# Substitutions in a nanobody against a bacterial Fe2OG dioxygenase domain-containing protein

The nanobody covers a largely hydrophobic patch of β-strands, flanked by helices, on a bacterial Fe2OG dioxygenase domain-containing protein. All structures and binding changes described here are computed, not measured.

Target sequence: MYYLMGISLEEKIKKNFNLENSFDQVIINEYEPGQGISNHIDCVSCFEDIIISVSLLSSCVMQFSKDREQQEILLQPRSLLLLSGEARYHWKHGIKAVKNDKWSDTIIPRKRRISITFRKIKE

Starting nanobody: QVQLVESGGGSVQAGGSLRLSCAASGYTHSISAYAWFRQAPGKGDERVAVIRVSTGATNYADSVKGRFTISQDNAKNTVYLQMNSLKPEDTALYYCASYSFYSGGIINVNWGQGTQVTVSS

Predicted complex (target, then binder):
């Protein structure tokens, strides 16, 4: 319910993180099984310090890497990911182009997934 | 994966009490804090209570201070909201959230579906 109302979702973000400024860009990405995005850092010169991504419909494993360090986070429906500081500027993030995720000792089939990303454009 | 299931909602007369529960399952060891939120029709979400898992430290919205108490039972991975002296304006869908922290300051927040509380005059 809440994810269908943009205003309600933005308020949820503000209340969770006590953010004073509104985001001014929203991008919606749809992923089918087998689709991903290469490891990257969102454009440093394009966007401000805080990036928030909301996950809807289904789960996927997002990969994070910095130098030789790696970690994975299972992004579930009805969840939010906040990237700031080291996470925003030094950890690359991406999604493997696979139809199944391995999470612990479990195989999770990919399904249609929607992400909604909130960013503030730099001047 | 973190799963959050709320229970304990219902209808109650003004002045009454209810106790909500939020059972967490899955990868709960990464959870650093829990919160209770409420959403009333035509209003935005309000975070009414927060508890830090490691310290037990709490924080409350002004609208509920002195009436609501958040608590945790870490052995059961369960968080509670004791609601006393309920008012009609407390009528809302109540849901819990968990905050997980990862290396590099990455924060992941998960929400449950919520439980309805209705307070009648």
């Amino acid at each position: 319910m809440y994810y269908l109302m943009g205003i309600s979702l933005e308020e949820k973000i503000k209340k969770n993180f006590n953010l004073e400024n509104s985001f001014d860009q929203v991008i919606i990405n749809e992923y089918e099984p087998g689709q991903g995005i290469s490891n990257h850092i969102d454009c440093v010169s394009c966007f401000e310090d805080i990036i928030i991504s909301v996950s809807l419909l289904s789960s996927c494993v997002m990969q994070f890497s910095k130098d030789r360090e790696q970690q994975e986070i299972l992004l579930q429906p009805r969840s939010l990911l906040l990237l700031s500081g080291e996470a925003r500027y030094h950890w690359k993030h991406g999604i493997k182009a696979v139809k199944n995720d391995k999470w612990s000792d479990t195989i999770i089939p990919r399904k249609r997934r929607i992400s909604i990303t909130f960013r503030k454009i730099k001047e | 994966q973190v799963q959050l299931v709320e229970s304990g909602g219902g209808s109650v007369q003004a002045g009454g009490s209810l106790r909500l529960s939020c059972a967490a399952s899955g990868y709960t060891h990464s959870i650093s804090a829990y919160a209770w939120f409420r959403q009333a029709p035509g209003k935005g979400d309000e975070r009414v209570a927060v508890i830090r898992v490691s310290t037990g430290a709490t924080n409350y919205a002004d609208s509920v201070k002195g009436r609501f108490t958040i608590s945790q039972d870490n052995a059961k991975n369960t968080v509670y909201l004791q609601m006393n002296s309920l008012k009609p304006e407390d009528t809302a869908l109540y849901y819990c959230a968990s905050y997980s922290f990862y290396s590099g300051g990455i924060i992941n927040v998960n929400w449950g579906q919520g439980t309805q509380v209705t307070v009648s005059s």

Numbering is sequential along each chain, not by an antibody scheme. The binder's third complementarity-determining region (CDR3) pairs backbone to backbone with target Leu80 and Leu82. Each mutant is built on and compared with the working design, initially this nanobody.

## The strand pairing and adjacent helix

As far as predicted binding goes, changing asparagine 108 to leucine and valine 109 to threonine is neutral. Leu108 trades a hydrogen bond to the target's Leu80 backbone for packing against Leu81. Thr109 keeps the strand pairing but loses valine's packing against target Phe17 and Leu80, so the effects may cancel. The working design is unchanged.

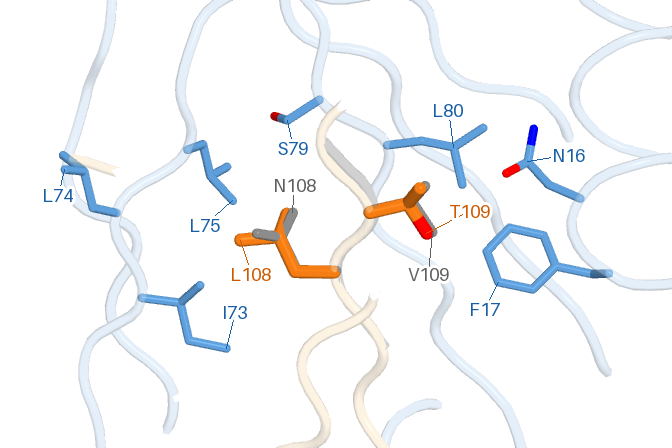
Asparagine 108 to leucine and valine 109 to threonine (old side chains gray, new orange) near target Phe17 and Leu80 (blue). In every panel, a dashed line is a polar contact in that particular model; only those that persist from model to model count as bonds in the text.

Applied to this binder, asparagine 108 to leucine with valine 109 to methionine is predicted to be beneficial. Leu108 again meets target Leu81, while Met109 reaches Lys12 and Asn16 on the target's helix. Only position 109 differs from the previous mutant, suggesting that a long, flexible side chain fits better than short, polar threonine. This becomes the working design.

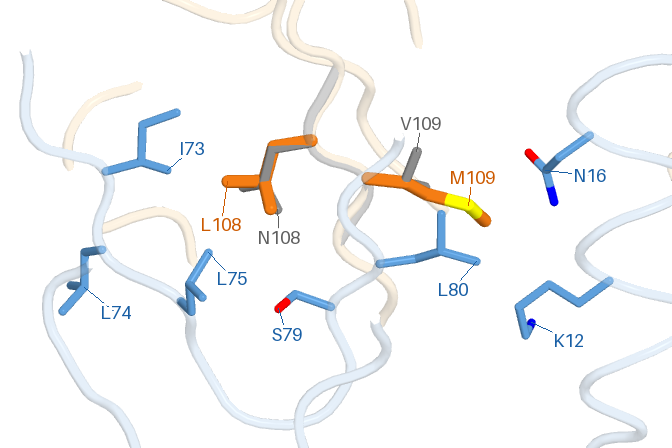
Valine 109 to methionine and asparagine 108 to leucine near target Lys12, Asn16 and Leu80.

Changing tyrosine 99 and methionine 109 both to threonine is expected to weaken binding. Thr99 loses tyrosine's hydrogen bond and packing with target Asn16. Thr109 hydrogen-bonds to that residue instead, apparently too little to replace the lost packing against the helix.

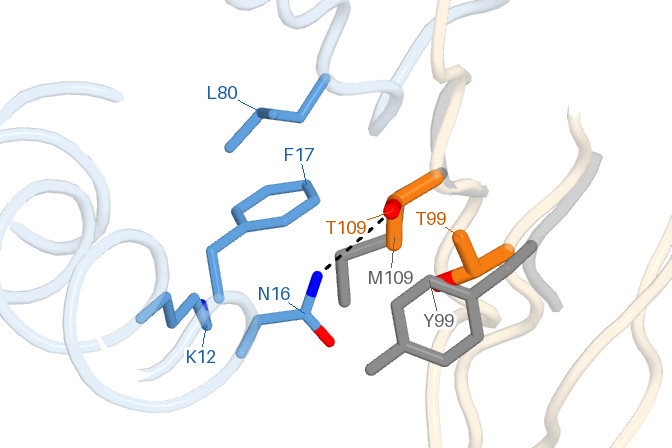
Methionine 109 and tyrosine 99 to threonine near target Lys12 and Asn16.

## The CDR3 tip and strand face

With tyrosine 99 to asparagine, tyrosine 102 to aspartate, serine 103 to glycine and leucine 108 to threonine, binding probably deteriorates sharply. Asn99 and Thr108 only graze the target, and Gly103 loses contact with target Gln71 and Trp91. Asp102 sets a charge against the target's nonpolar Ile73, a plausible further cost.

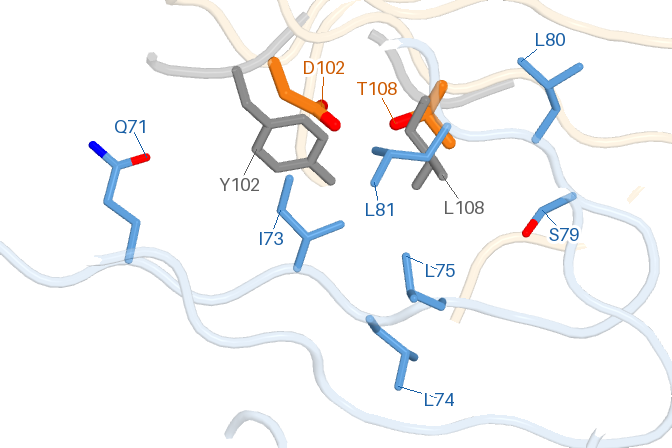
Leucine 108 to threonine and tyrosine 102 to aspartate near target Ile73 and Leu81.

For glycine 104 to phenylalanine, isoleucine 106 to methionine, isoleucine 107 to leucine and leucine 108 to glutamate, the likely result is much worse binding. Phe104 adds packing against target Phe64 and Trp91, but Met106 and Leu107 stop packing against target Ala87 and Leu82, respectively. Glu108 rests on target Leu81, where shielding its charge from water may be costly.

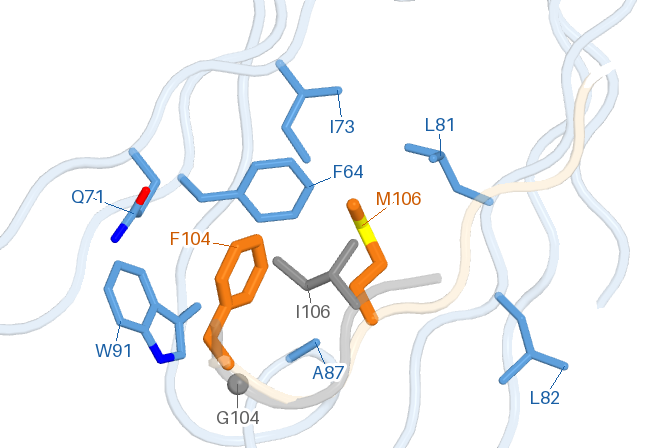
Isoleucine 106 to methionine and glycine 104 to phenylalanine near target Phe64, Ala87 and Trp91.

All told, the mutant with tyrosine 102 to leucine and leucine 108 to proline is predicted to bind far more weakly. Its placement is too uncertain to assign contacts. Proline restricts the backbone and lacks an amide hydrogen, so it may distort the paired strand.

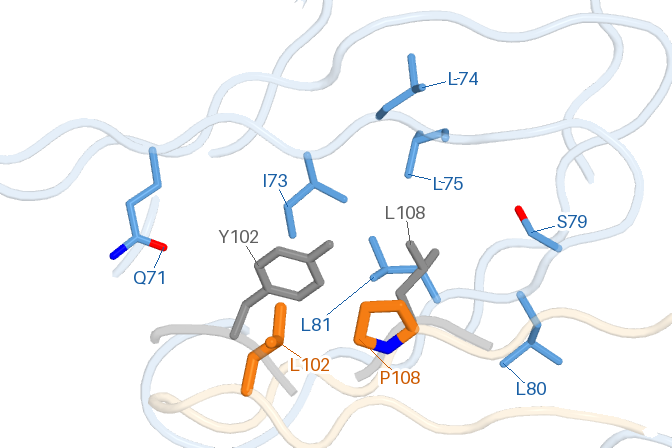
Leucine 108 to proline and tyrosine 102 to leucine near target Ile73 and Leu81.

For modelled binding, combining serine 103 to isoleucine, glycine 104 to serine, glycine 105 to tryptophan and leucine 108 to threonine is strongly detrimental. No reliable bound arrangement emerges. Replacing both glycines might strain or crowd the loop, but this is conjecture.

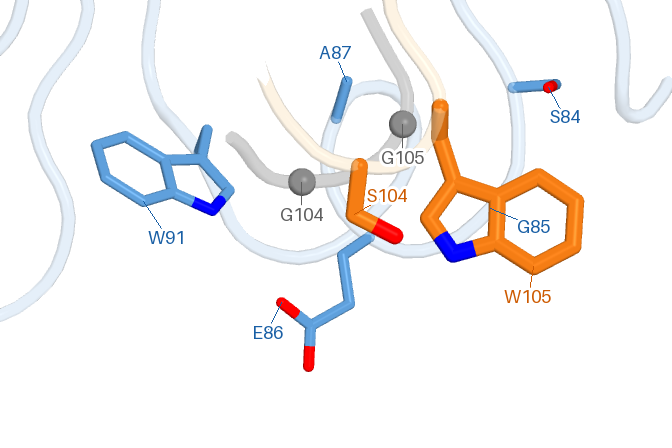
Glycine 105 to tryptophan and glycine 104 to serine near target Ser84, Glu86 and Ala87.

In this binder, glycine 104 to aspartate with isoleucine 106 to alanine is predicted to be detrimental. Asp104 gains hydrogen bonds to target Trp91 and the Glu86 backbone. Alanine, however, gives up isoleucine's packing among target Phe64, Ile73, Leu81, Leu83 and Ala87, probably leaving this hydrophobic pocket underfilled.

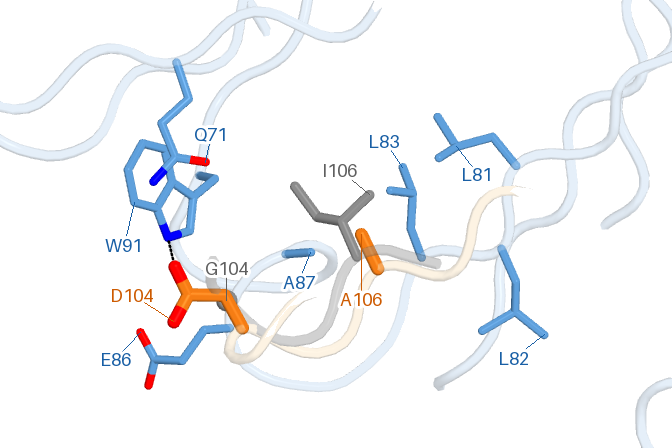
Isoleucine 106 to alanine and glycine 104 to aspartate near target Leu83, Glu86 and Trp91.

Changing tyrosine 99 to histidine, tyrosine 102 to leucine, serine 103 to tyrosine and glycine 105 to glutamate is expected to weaken binding. His99 and Leu102 keep their partners, and Glu105 hydrogen-bonds to the target's Gly85 backbone. The cost may lie in Tyr103 losing target Gln71 and Trp91, and Leu108 losing target Leu81.

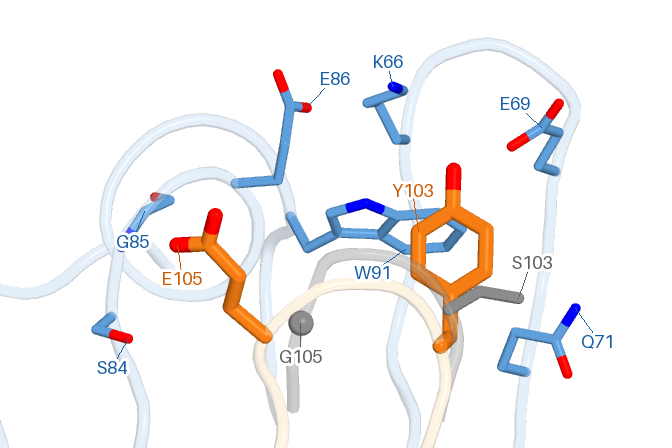
Serine 103 to tyrosine and glycine 105 to glutamate near target Gln71, Gly85 and Trp91.

With serine 103 to phenylalanine and glycine 104 to serine, binding probably deteriorates. Phe103 lies against target Phe64, Gln71 and Trp91, and Ser104 against target Glu86. These gains apparently do not offset losing the hydrogen bond to target Gln71 and the packing of binder Ile107 against target Leu82.

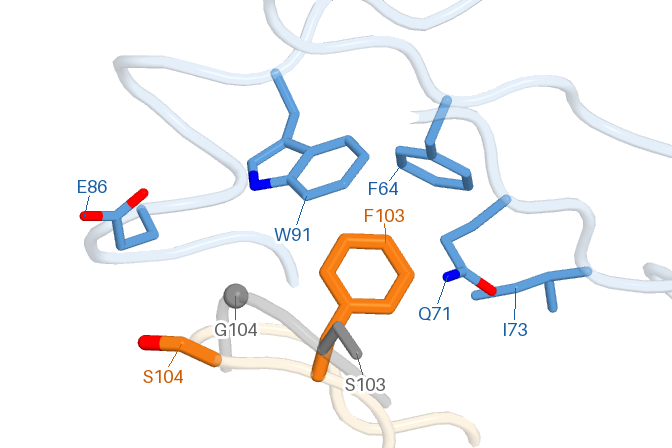
Serine 103 to phenylalanine and glycine 104 to serine near target Phe64, Gln71 and Trp91.

For tyrosine 102 to leucine, glycine 104 to serine, leucine 108 to asparagine and methionine 109 to valine, worse binding is likely. Positions 108 and 109 revert to their starting contacts, giving up packing against target Leu81, Lys12 and Asn16. This plausibly undoes the earlier gain, although binder Ser103 also loses its contacts.

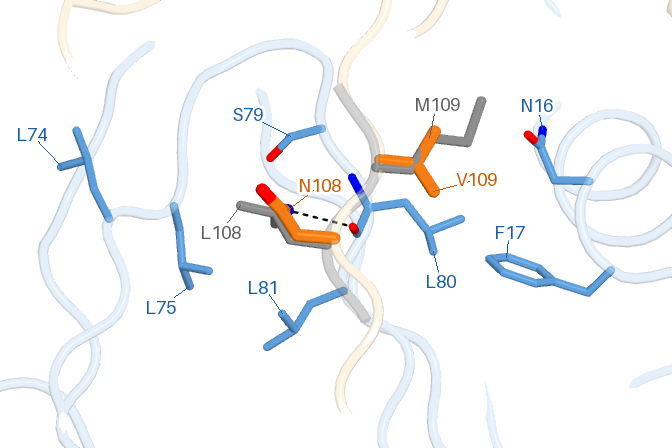
Methionine 109 to valine and leucine 108 to asparagine near target Phe17, Leu80 and Leu81.

Overall, the mutant with leucine 108 to phenylalanine and asparagine 110 to aspartate is predicted to bind about as well as the working design. Phe108 spreads across target Ile73, Leu75, Gln76, Ser79 and Leu81. Asp110 gains a hydrogen bond to target Gln76 as binder Val2 loses one. The broader contact brings no evident advantage, and neither substitution is kept.

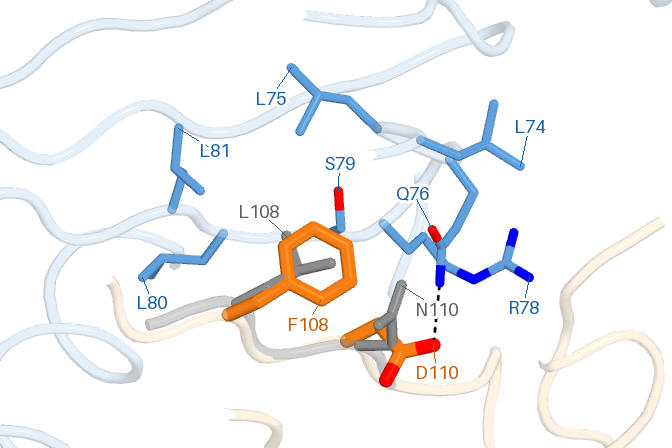
Leucine 108 to phenylalanine and asparagine 110 to aspartate near target Leu75, Gln76 and Leu81.

## The hydrophobic pocket and its rim

As far as predicted binding goes, combining tyrosine 99 to leucine, tyrosine 102 to leucine, glycine 104 to aspartate and isoleucine 106 to phenylalanine is beneficial. The binder shifts, and Phe106 occupies the pocket, exchanging target Leu81 for Trp91. Asp104 forms a salt bridge with target Lys66 and a hydrogen bond with Trp91, despite nearby negative charges, while both new leucines make little contact. Because Asp104 also appears in the weaker Ala106 mutant, pocket filling may matter, though no substitution is isolated. All four enter the working design.

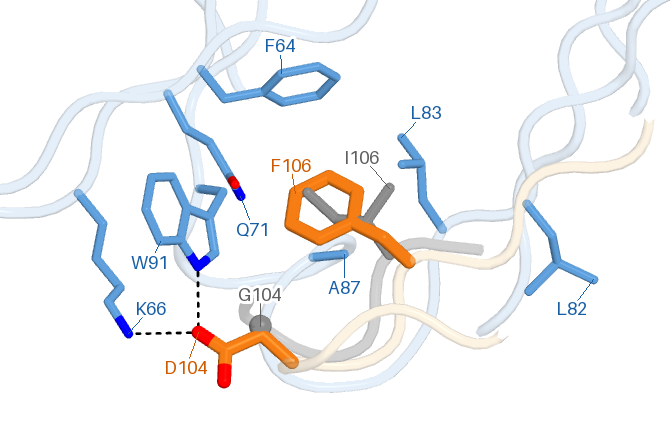
Isoleucine 106 to phenylalanine and glycine 104 to aspartate near target Phe64, Lys66 and Trp91.

Applied together, leucine 102 to tyrosine, aspartate 104 to serine, phenylalanine 106 to isoleucine and methionine 109 to leucine are predicted to be strongly detrimental. The binder moves again. Ser104 lacks the salt bridge, Ile106 loses target Leu83 and Trp91, and Leu109 loses target Lys12. These losses probably outweigh the renewed packing of Tyr102 against target Ile73.

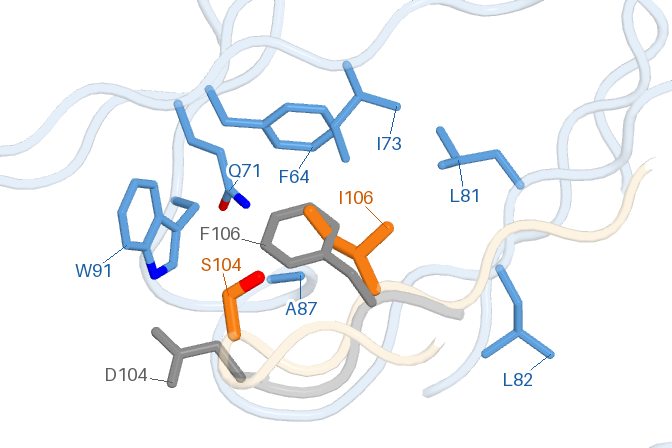
Phenylalanine 106 to isoleucine and aspartate 104 to serine near target Phe64, Ile73 and Trp91.

## Along the target's paired strand

Changing serine 100 to threonine and isoleucine 107 to tryptophan is expected to improve binding. Position 100 has no stable target contact before or after, and Trp107 retains target Leu82 but loses Phe17. As the binder shifts, its Arg47 and Leu102 settle against target Lys15 and Ile73, while Asp104 loses its salt bridge and backbone hydrogen bonds. The contacts do not clearly explain the gain. Both substitutions are carried forward.

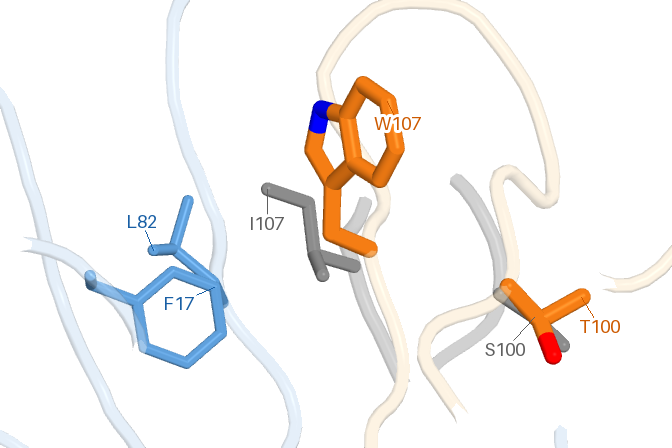
Isoleucine 107 to tryptophan and serine 100 to threonine, with target Phe17 and Leu82.

With glycine 105 to lysine and asparagine 110 to arginine, binding probably deteriorates greatly. The binder repositions, and Lys105 loses glycine's backbone hydrogen bond with target Ser84. Arg110 gains contacts with target Gln76, Pro77 and Ser79 but approaches the target's positively charged Arg78. Both the lost bond and charge repulsion may contribute.

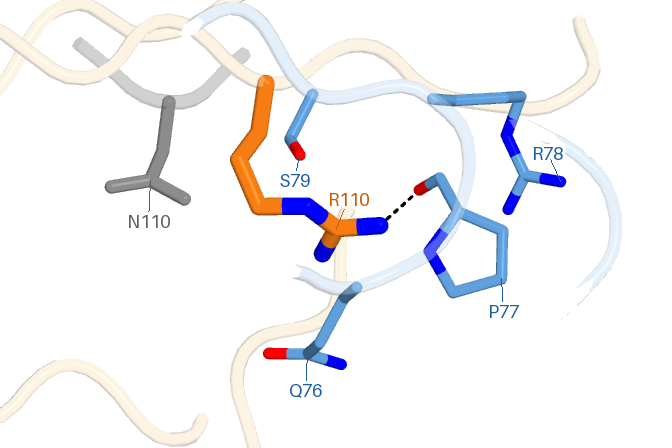
Asparagine 110 to arginine near target Gln76, Pro77, Arg78 and Ser79.

## The whole interface

The best design carries Leu99, Thr100, Leu102, Asp104, Phe106, Trp107, Leu108 and Met109. Its interface is modelled with confidence, and its predicted binding is far better than the starting nanobody's.

Final sequence: QVQLVESGGGSVQAGGSLRLSCAASGYTHSISAYAWFRQAPGKGDERVAVIRVSTGATNYADSVKGRFTISQDNAKNTVYLQMNSLKPEDTALYYCASLTFLSDGFWLMNWGQGTQVTVSS

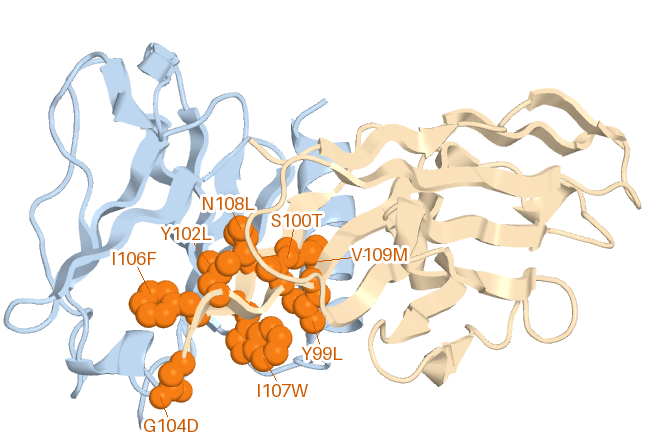
The final complex, with the target pale blue, the binder pale orange and substituted side chains as orange spheres.

The predictions favor a binder whose backbone at positions 105, 107, 109 and 111 pairs with target Ser84, Leu82, Leu80 and Arg78, while framework Asp45 and Tyr95 hold target Lys12. Large hydrophobic side chains line this stretch: phenylalanine at 106 in the pocket, tryptophan at 107 against target Leu82, leucine or possibly phenylalanine at 108 over target Leu81, and methionine at 109 reaching the helix. Aspartate is accommodated at 104, although its salt bridge appears dispensable.

The predictions disfavor alanine at 106, polar residues or proline at 108, shorter side chains at 109, arginine at 110, and replacement of binder Ser103 or Gly105. Most of these preferences are inferred from substitutions made in combination.